# Mutating a minibinder against PhoU

The starting design is a 74-residue minibinder that lays its first helix across a largely helical face of its target, the phosphate-specific transport system accessory protein PhoU from an Altiarchaeales archaeon.

Target sequence: MARRQLDEQIERIKEDIKEMTDFVSDQLKDSLKALSHLDKKLSDNIMTKDKIANEFYTDIKERCIQTIALQQPVAKDLRFISISMDVASNLERVGDYAVDIAKTVGYILKEPPRVSSRFTKEFLTLLEPINDEKAIILEMSKIAVDMVEKSGYSFINADEKYIRNILDREDKIDEMFGEVFRKLEDMSRRDQQKVHFAMNLILIARHLERVADHAVNITNRTIYAIKGREEYI

Starting binder: NEEDEEIRKLANFYIGQLRKYVSLLLEKGRANKEDVRRIFEGAKEIFRKLGLPEDIMAEAEEKLDEAERELLKR

Co-folded model of the target and the binder:
Amino acid sequence: MARRQLDEQIERIKEDIKEMTDFVSDQLKDSLKALSHLDKKLSDNIMTKDKIANEFYTDIKERCIQTIALQQPVAKDLRFISISMDVASNLERVGDYAVDIAKTVGYILKEPPRVSSRFTKEFLTLLEPINDEKAIILEMSKIAVDMVEKSGYSFINADEKYIRNILDREDKIDEMFGEVFRKLEDMSRRDQQKVHFAMNLILIARHLERVADHAVNITNRTIYAIKGREEYI
Amino acid sequence: NEEDEEIRKLANFYIGQLRKYVSLLLEKGRANKEDVRRIFEGAKEIFRKLGLPEDIMAEAEEKLDEAERELLKR
């Protein structure tokens, strides 16, 4: 197919989306590594990069708009370029959730203010790890990262191989979130001193559920790019 | 001072997390209006136990009241 400059721009869009997918996936991995190892320095480092996913999205959007204006793509090429902006938007949201997880971890690990020595001891008790629920959250993260990576790569390669797997894993993530939510919420009702820590772990798990939602969105946009109709599966 | 500003930032972050959490409880049908009021009153008690500076405590209580009102409109 003789696609002179249009083909060149499409390949650059794919490269940018690949880099963005790798970046937000690494941010997610690092944010949960910061939780797993209680690594405040890692969480702080992630927060210094809080604008990079937005920069990827902005750059991809501008390239897509310019390509449409200058190359006048039609049919599947127009569909691909148009959907690429939606894919980048979903990946930007994934990056935002990774940063939110890092902020939450950094907050959990922050030393309490010295307002009272008695209450400082009570505050430190709130940081005690909840190993079973933390393990579920870390497993959720592995699933969510895999879903993000596969969804981004499936889009740029127009590859249907993993679509069913990604969509099926959404149910698993929802189930795991429900389990974590019930356990942590029940624990916080029995022990008011653990409310703060339980709340923050529930919110981290919620962020991972939202990350999975965005991977499913990317997957549904991939179906549309290939077939011309959403909800193929 | 710097210590007071750090305390203010931590209190504001907690209040923000609490808003998200209570919104999630309401979404999941795990809290009614009385639960919301109890949760926000509990947050005030936590801040009083921590001994926040008086001006920061007053600001935190106002923000907690505002958050409670917004969530109870749902």

At one end of helix 1, binder E6, I7 and L10 meet a target loop around K110 and P113. In the middle, binder Y14, Q17, L18 and Y21 gather around target M199. At the far end, binder L24 and L25 rest on target F181, with salt bridges nearby.

All structures and changes in binding described here come from computation, not experiment. Each variant mutates the parent sequence, meaning the best binder up to that point, and is compared with it.

## Q17W

Binder Q17 hydrogen-bonds to target T104 and N200 and lies against M199 and L203. What happens when it becomes tryptophan?

Predicted binding is much weaker, and the variant has no reliable placement on the target. The bulky ring probably cannot reproduce glutamine's fit and hydrogen bonds.

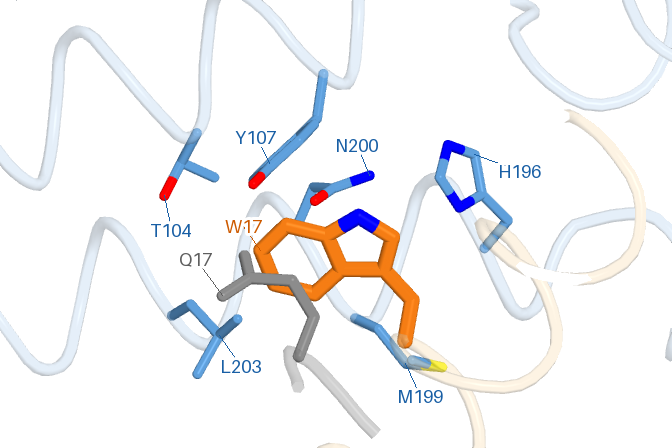
Q17W, with the old side chain gray, the new one orange, and target residues including T104 and N200 blue. These views use one predicted model apiece and draw its polar contacts as dashes; only those that persist from model to model count as bonds in the text.

## L25R and R38V

Binder L25 touches target F181, while R38 in helix 2 has no lasting partner. How do L25R and R38V fare together?

The pair is predicted to be very damaging, leaving the binding arrangement uncertain. A charge replacing leucine beside an aromatic ring is a plausible cause, though this variant cannot separate the two mutations.

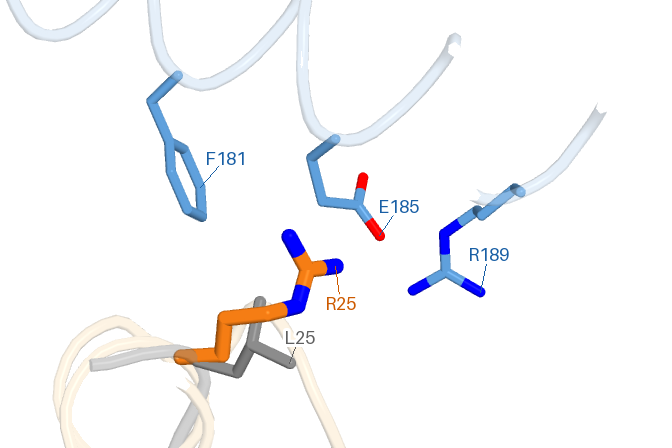
L25R overlaid on the parent's pose, near target F181, E185 and R189.

## I7S, L10F, Y14A and K49R

Binder I7 contacts target P113, L10 meets target Y107 and K110, Y14 covers target H196 and M199, and K49 grazes target E122. What comes of changing all four?

The set is predicted to be tolerated, with no clear gain, so the parent sequence stays. S7 hydrogen-bonds to target R114, F10 meets target Y107, P112 and P113, and A14 touches target Y107, while R49 finds no steady partner. Gains and losses may be cancelling.

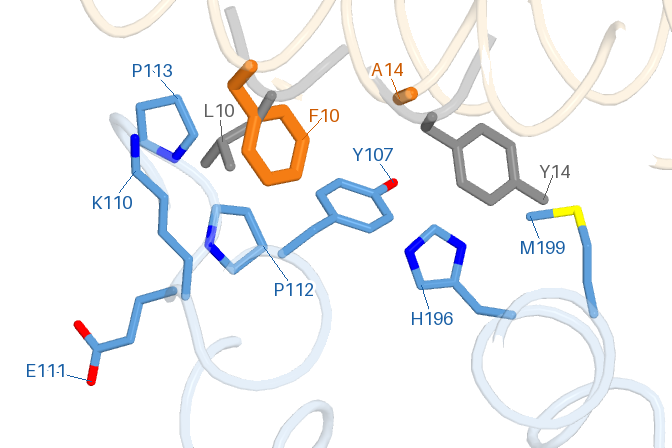
L10F and Y14A among target Y107, P112, H196 and M199.

## I7L, F13M, Y14K and R38L

Binder F13 lies against target K103, T104 and Y107, and Y14 against target H196 and M199. What if both are replaced, along with I7 beside target P113 and the unengaged R38?

This is a far poorer predicted binder, with no dependable docking geometry. Removing two neighbouring rings may strip away too much packing surface, but no single mutation can be blamed.

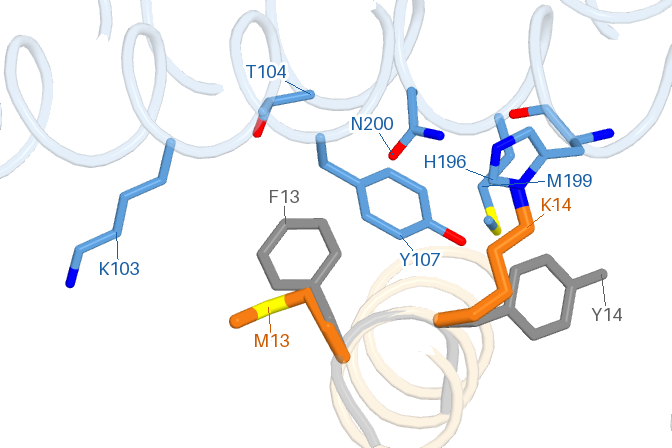
Y14K and F13M overlaid on the parent's pose, near target Y107, H196 and M199.

## E3S, F13M, L24V and K49Q

Binder L24 sits among target F177, F181 and R206, and F13 beside target Y107, while E3 and K49 only skim target R114 and E122. How does this combination do?

Predicted binding is far weaker, and the complex cannot be modelled with confidence. The mutations at 13 and 24 could loosen two separate patches at once.

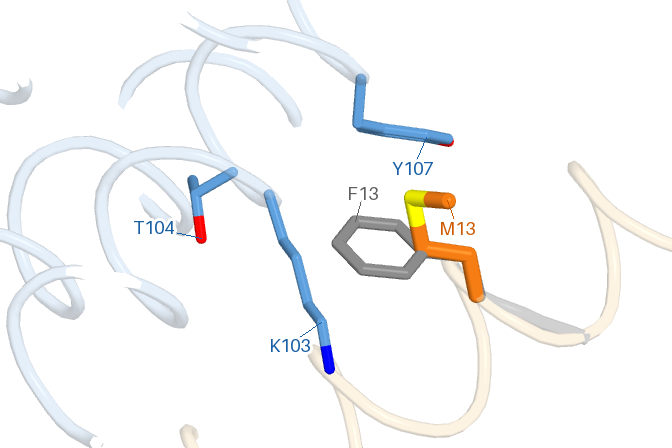
F13M overlaid on the parent's pose, beside target K103, T104 and Y107.

## L10F

Binder L10 rests against target Y107 and K110. What does phenylalanine do here on its own?

The mutation is predicted to be advantageous and enters the parent sequence. F10 keeps target Y107 and trades K110 for P112, while binder E3 gains contact with target R114. The ring probably suits the tyrosine and proline surfaces. In hindsight, I7S, Y14A and K49R together seem to have offset this benefit.

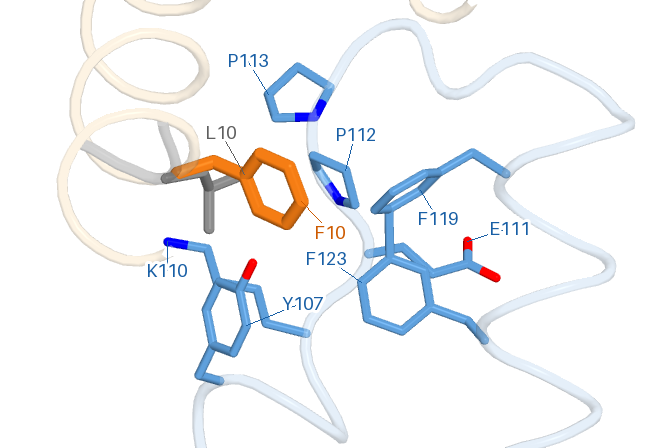
L10F beside target Y107, K110 and P112.

## I7V

Binder I7 leans on P113 in the target loop. Does shortening it to valine matter?

Predicted binding is essentially unchanged, and the parent sequence keeps isoleucine. V7 touches target P113 and R114, suggesting that a smaller branched side chain can do much the same job.

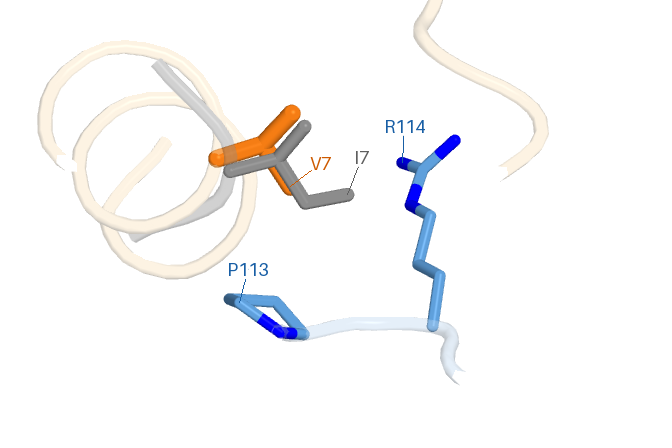
I7V next to target P113 and R114.

## L24M

Binder L24 nestles against target F177, F181 and R206. How does unbranched, flexible methionine compare?

The variant is a much poorer predicted binder. Yet M24 keeps those partners and adds target I202, so the contacts do not explain the loss. Leucine's shape may matter more than extra reach.

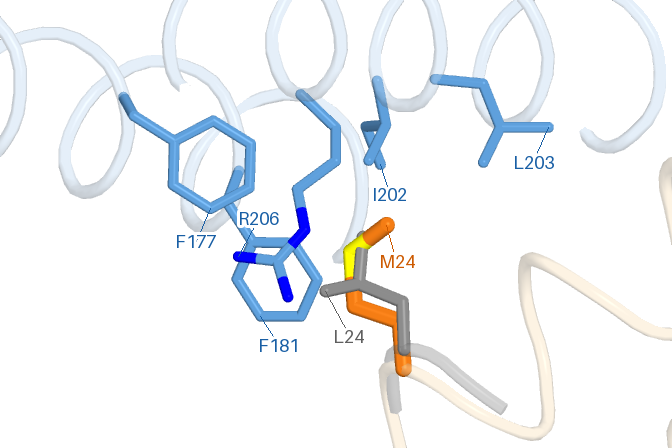
L24M among target F177, F181, I202 and R206.

## L24F

Binder L24 has aromatic neighbours in target F177 and F181. What if it becomes aromatic too?

The change is predicted to be strongly damaging. F24 still meets target F177, F181 and R206, although binder Y14 loses touch with target Y107. The larger ring may shift how the helix sits.

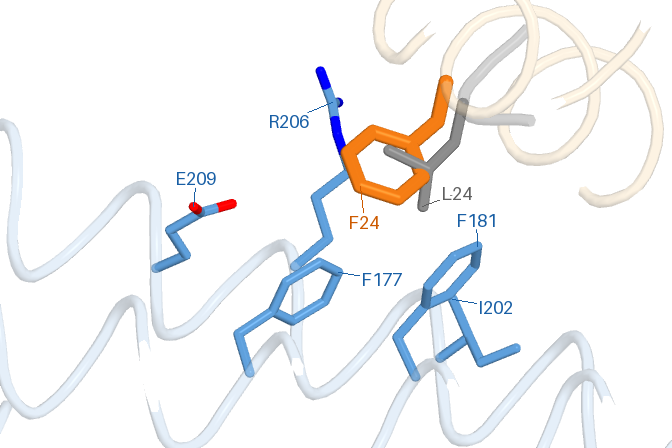
L24F with target F177, F181 and R206.

## E6D, L24I, K28D and D35E

Binder K28, like L24, touches target F181, and it lies near the similarly charged target R206. Binder E6 pairs with target K110, and D35 brushes target R189. What follows from reversing the charge at 28 alongside three conservative mutations?

Predicted binding is much weaker. D28 forms a salt bridge with target R206, but D6 loses the bridge to target K110, I24 loses target F177, and binder R30 loses a backbone hydrogen bond with target R189. These losses may outweigh the new pairing.

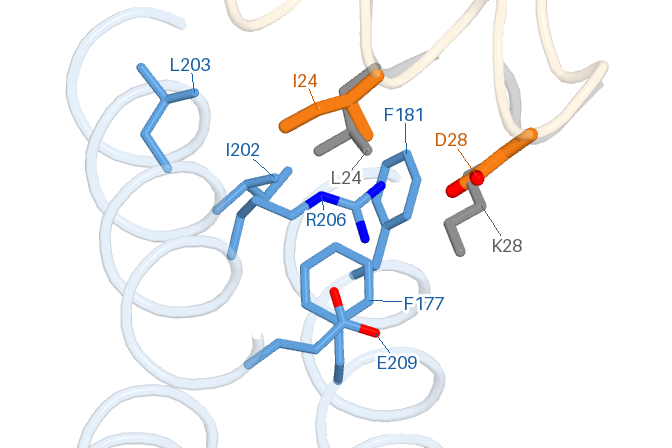
L24I and K28D near target F177, F181 and R206.

## E3K, F13Y, Q17S and L50M

Binder E3 touches target R114, F13 lies by target Y107, Q17 bonds to target T104 and N200, and L50 meets target F119. How does the design respond to these four mutations?

Together they are predicted to be highly damaging, and no trustworthy pose emerges. Serine may be too short for glutamine's role, and K3 could repel target R114, but neither effect is isolated.

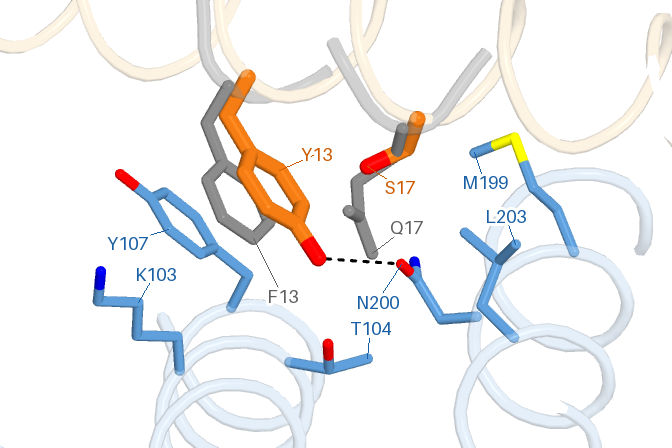
Q17S and F13Y near target T104, Y107 and N200.

## I7M and K20W

Binder I7 contacts target P113, and K20 lies along target L203. What do methionine and tryptophan bring to these sites?

They give a far poorer predicted binder whose position on the target is unresolved. Tryptophan might crowd the surface around target L203, though I7M may also contribute.

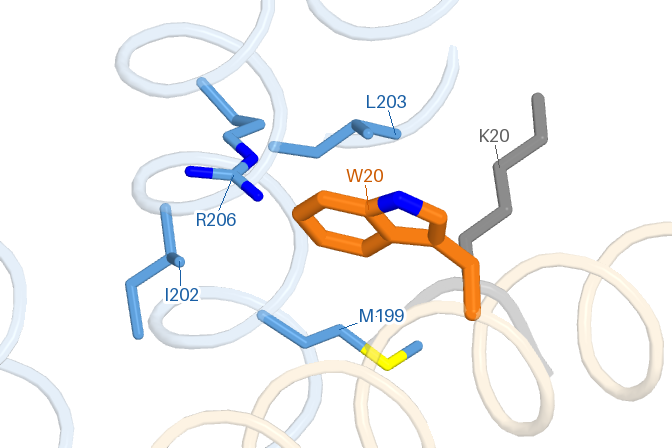
K20W beside target I202, L203 and R206.

## I39R and K49R

In helix 2, binder I39 makes no consistent target contact, and K49 sits near the positive target R118. What if both become arginine?

Predicted binding is stronger, and both mutations join L10F in the parent sequence. R39 hydrogen-bonds to target S188 and touches V195, whereas R49 only grazes target Q193. A long polar side chain at 39 plausibly extends the interface, though the gain belongs to the pair.

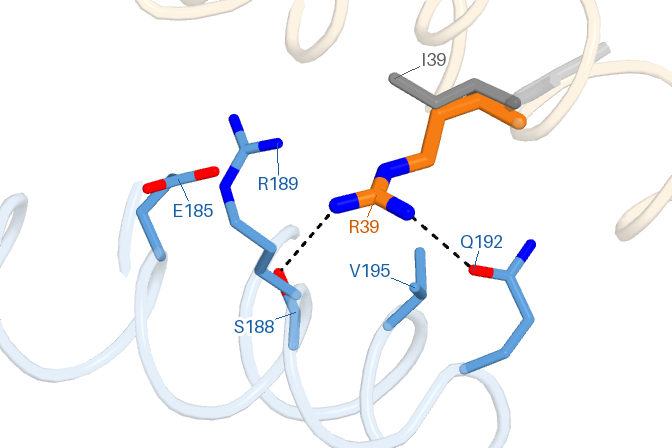
I39R with target E185, S188 and V195.

## L24Q and R38S

Binder L24 now rests on target F181, and R38 lies close to another positive charge, target R189. How do neutral polar replacements perform?

They are predicted to be severely damaging. The binder adopts a different pose, where Q24 has no stable partner and S38 scarcely reaches target R189. Losing a hydrophobic anchor at 24 is a likely cause.

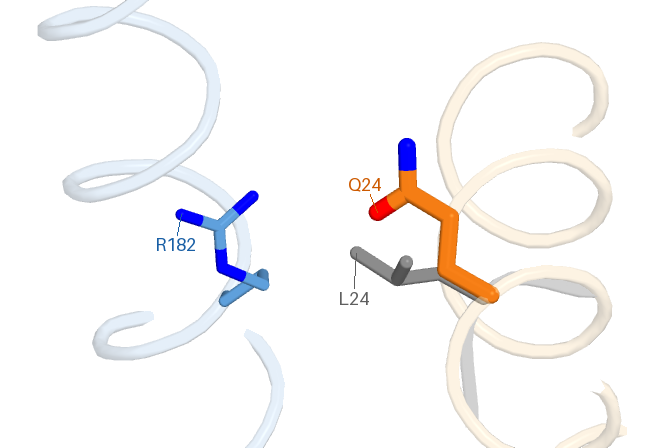
L24Q near target R182, with the parent overlaid on the variant's pose.

## I7M

Binder I7 now contacts both P113 and V115 of the target. What does methionine alone do?

Predicted binding is weaker. M7 keeps target P113 but exchanges V115 for R114, and binder F13 and R39 lose contact with target T104 and V195, respectively. Since valine is tolerated, this loop may prefer a compact side chain.

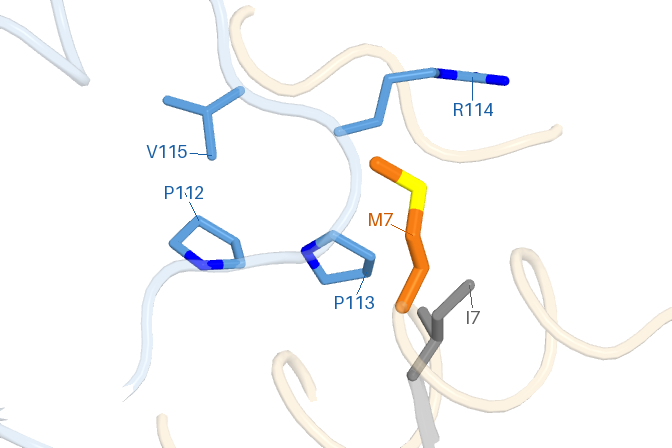
I7M against target P113, R114 and V115.

## N1S, Y21F, I46F and L52V

Binder Y21 hydrogen-bonds to target S188 and lies on M199 and I202, while I46 meets target F119. Binder N1 and L52 only skim the target loop. What is the effect of mutating all four?

The variant is a better predicted binder and becomes the parent sequence. F21 retains target M199 and I202, F46 meets target F119, and S1 and V52 make no lasting contact. Binder R39 engages target S188 more fully, perhaps because the tyrosine hydroxyl is gone. Aromatic packing at 46 could also help, but the individual contributions are unknown.

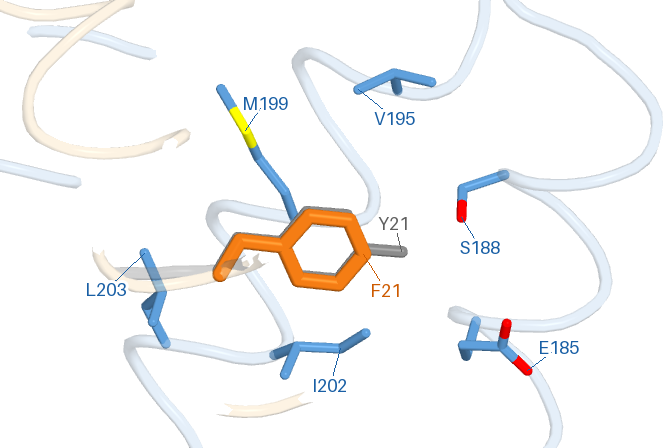
Y21F among target S188, M199 and I202.

## E3W and Q17T

Binder E3 brushes target R114, while Q17 bonds to target N200 and touches M199 and L203. What happens when the first grows and the second shrinks?

Predicted binding is far weaker. W3 reaches target P113 and V115, and T17 preserves its packing but loses the hydrogen bond. That loss is a plausible cause, consistent with the other Q17 variants, although W3 may share the blame.

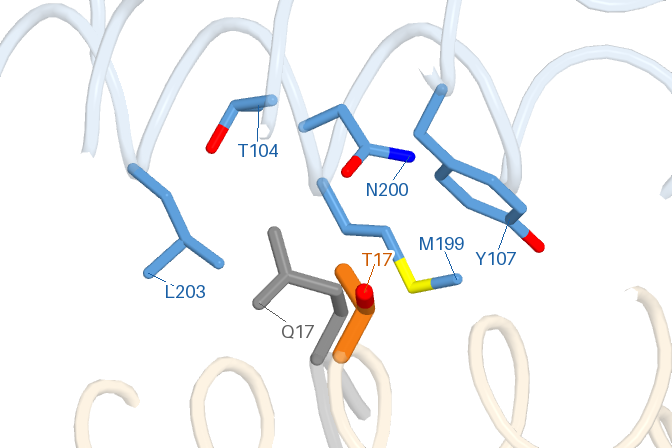
Q17T near target M199, N200 and L203.

## L25R

Binder L25 lies against target F181 and E185. With that glutamate nearby, how does arginine fare by itself?

The mutation is predicted to be very damaging, and the binder cannot be placed reliably. Here L25R is sufficient without R38V, suggesting that nonpolar cover for target F181 matters more than a possible salt bridge.

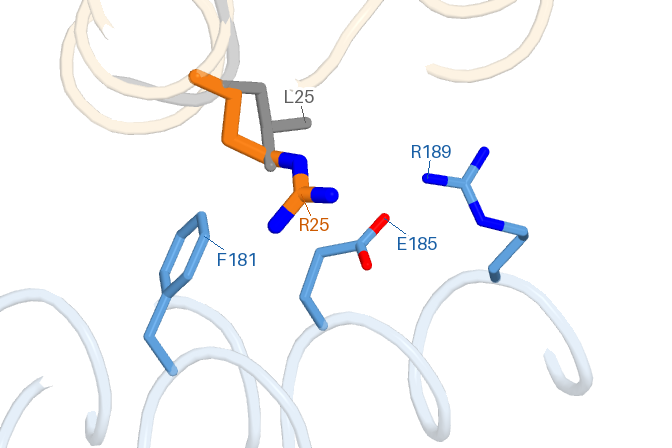
L25R overlaid on the parent's pose, beside target F181 and E185.

## The resulting design

The best design carries N1S, L10F, Y21F, I39R, I46F, K49R and L52V. It is a far better predicted binder than the starting design, and its interface is modelled with confidence.

Final binder: SEEDEEIRKFANFYIGQLRKFVSLLLEKGRANKEDVRRRFEGAKEFFRRLGVPEDIMAEAEEKLDEAERELLKR

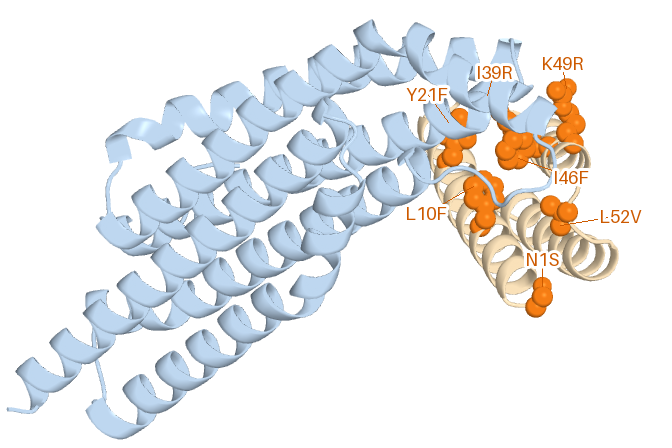
The whole complex, with the target pale blue, the binder pale orange and the mutated side chains as orange spheres.

## What this target wants from a binder

The predictions favor a mostly hydrophobic face on helix 1 with one central polar residue, Q17, reaching target N200. By the target loop, they favor compact isoleucine or valine at 7 and phenylalanine at 10, the only mutation shown to help alone. The best design keeps rings at 13, 14 and 21 against target Y107, H196, M199 and I202, and leucines at 24 and 25 on target F181. Binder E6, E27 and R30 add salt bridges to target K110, R206 and E185, respectively.

On helix 2, the models place R39 against target S188 and E185, F46 and L50 on target F119, and R49 opposite target E122. The mutations there, like Y21F, are supported only in combination.

The predictions argue against methionine at 7, tryptophan at 17, methionine or phenylalanine at 24, and arginine at 25. Combined variants also counsel caution over any other change at 17 or 24, replacing F13, and adding bulk at 20. On this surface, a side chain's fit appears to matter more than how many neighbours it touches.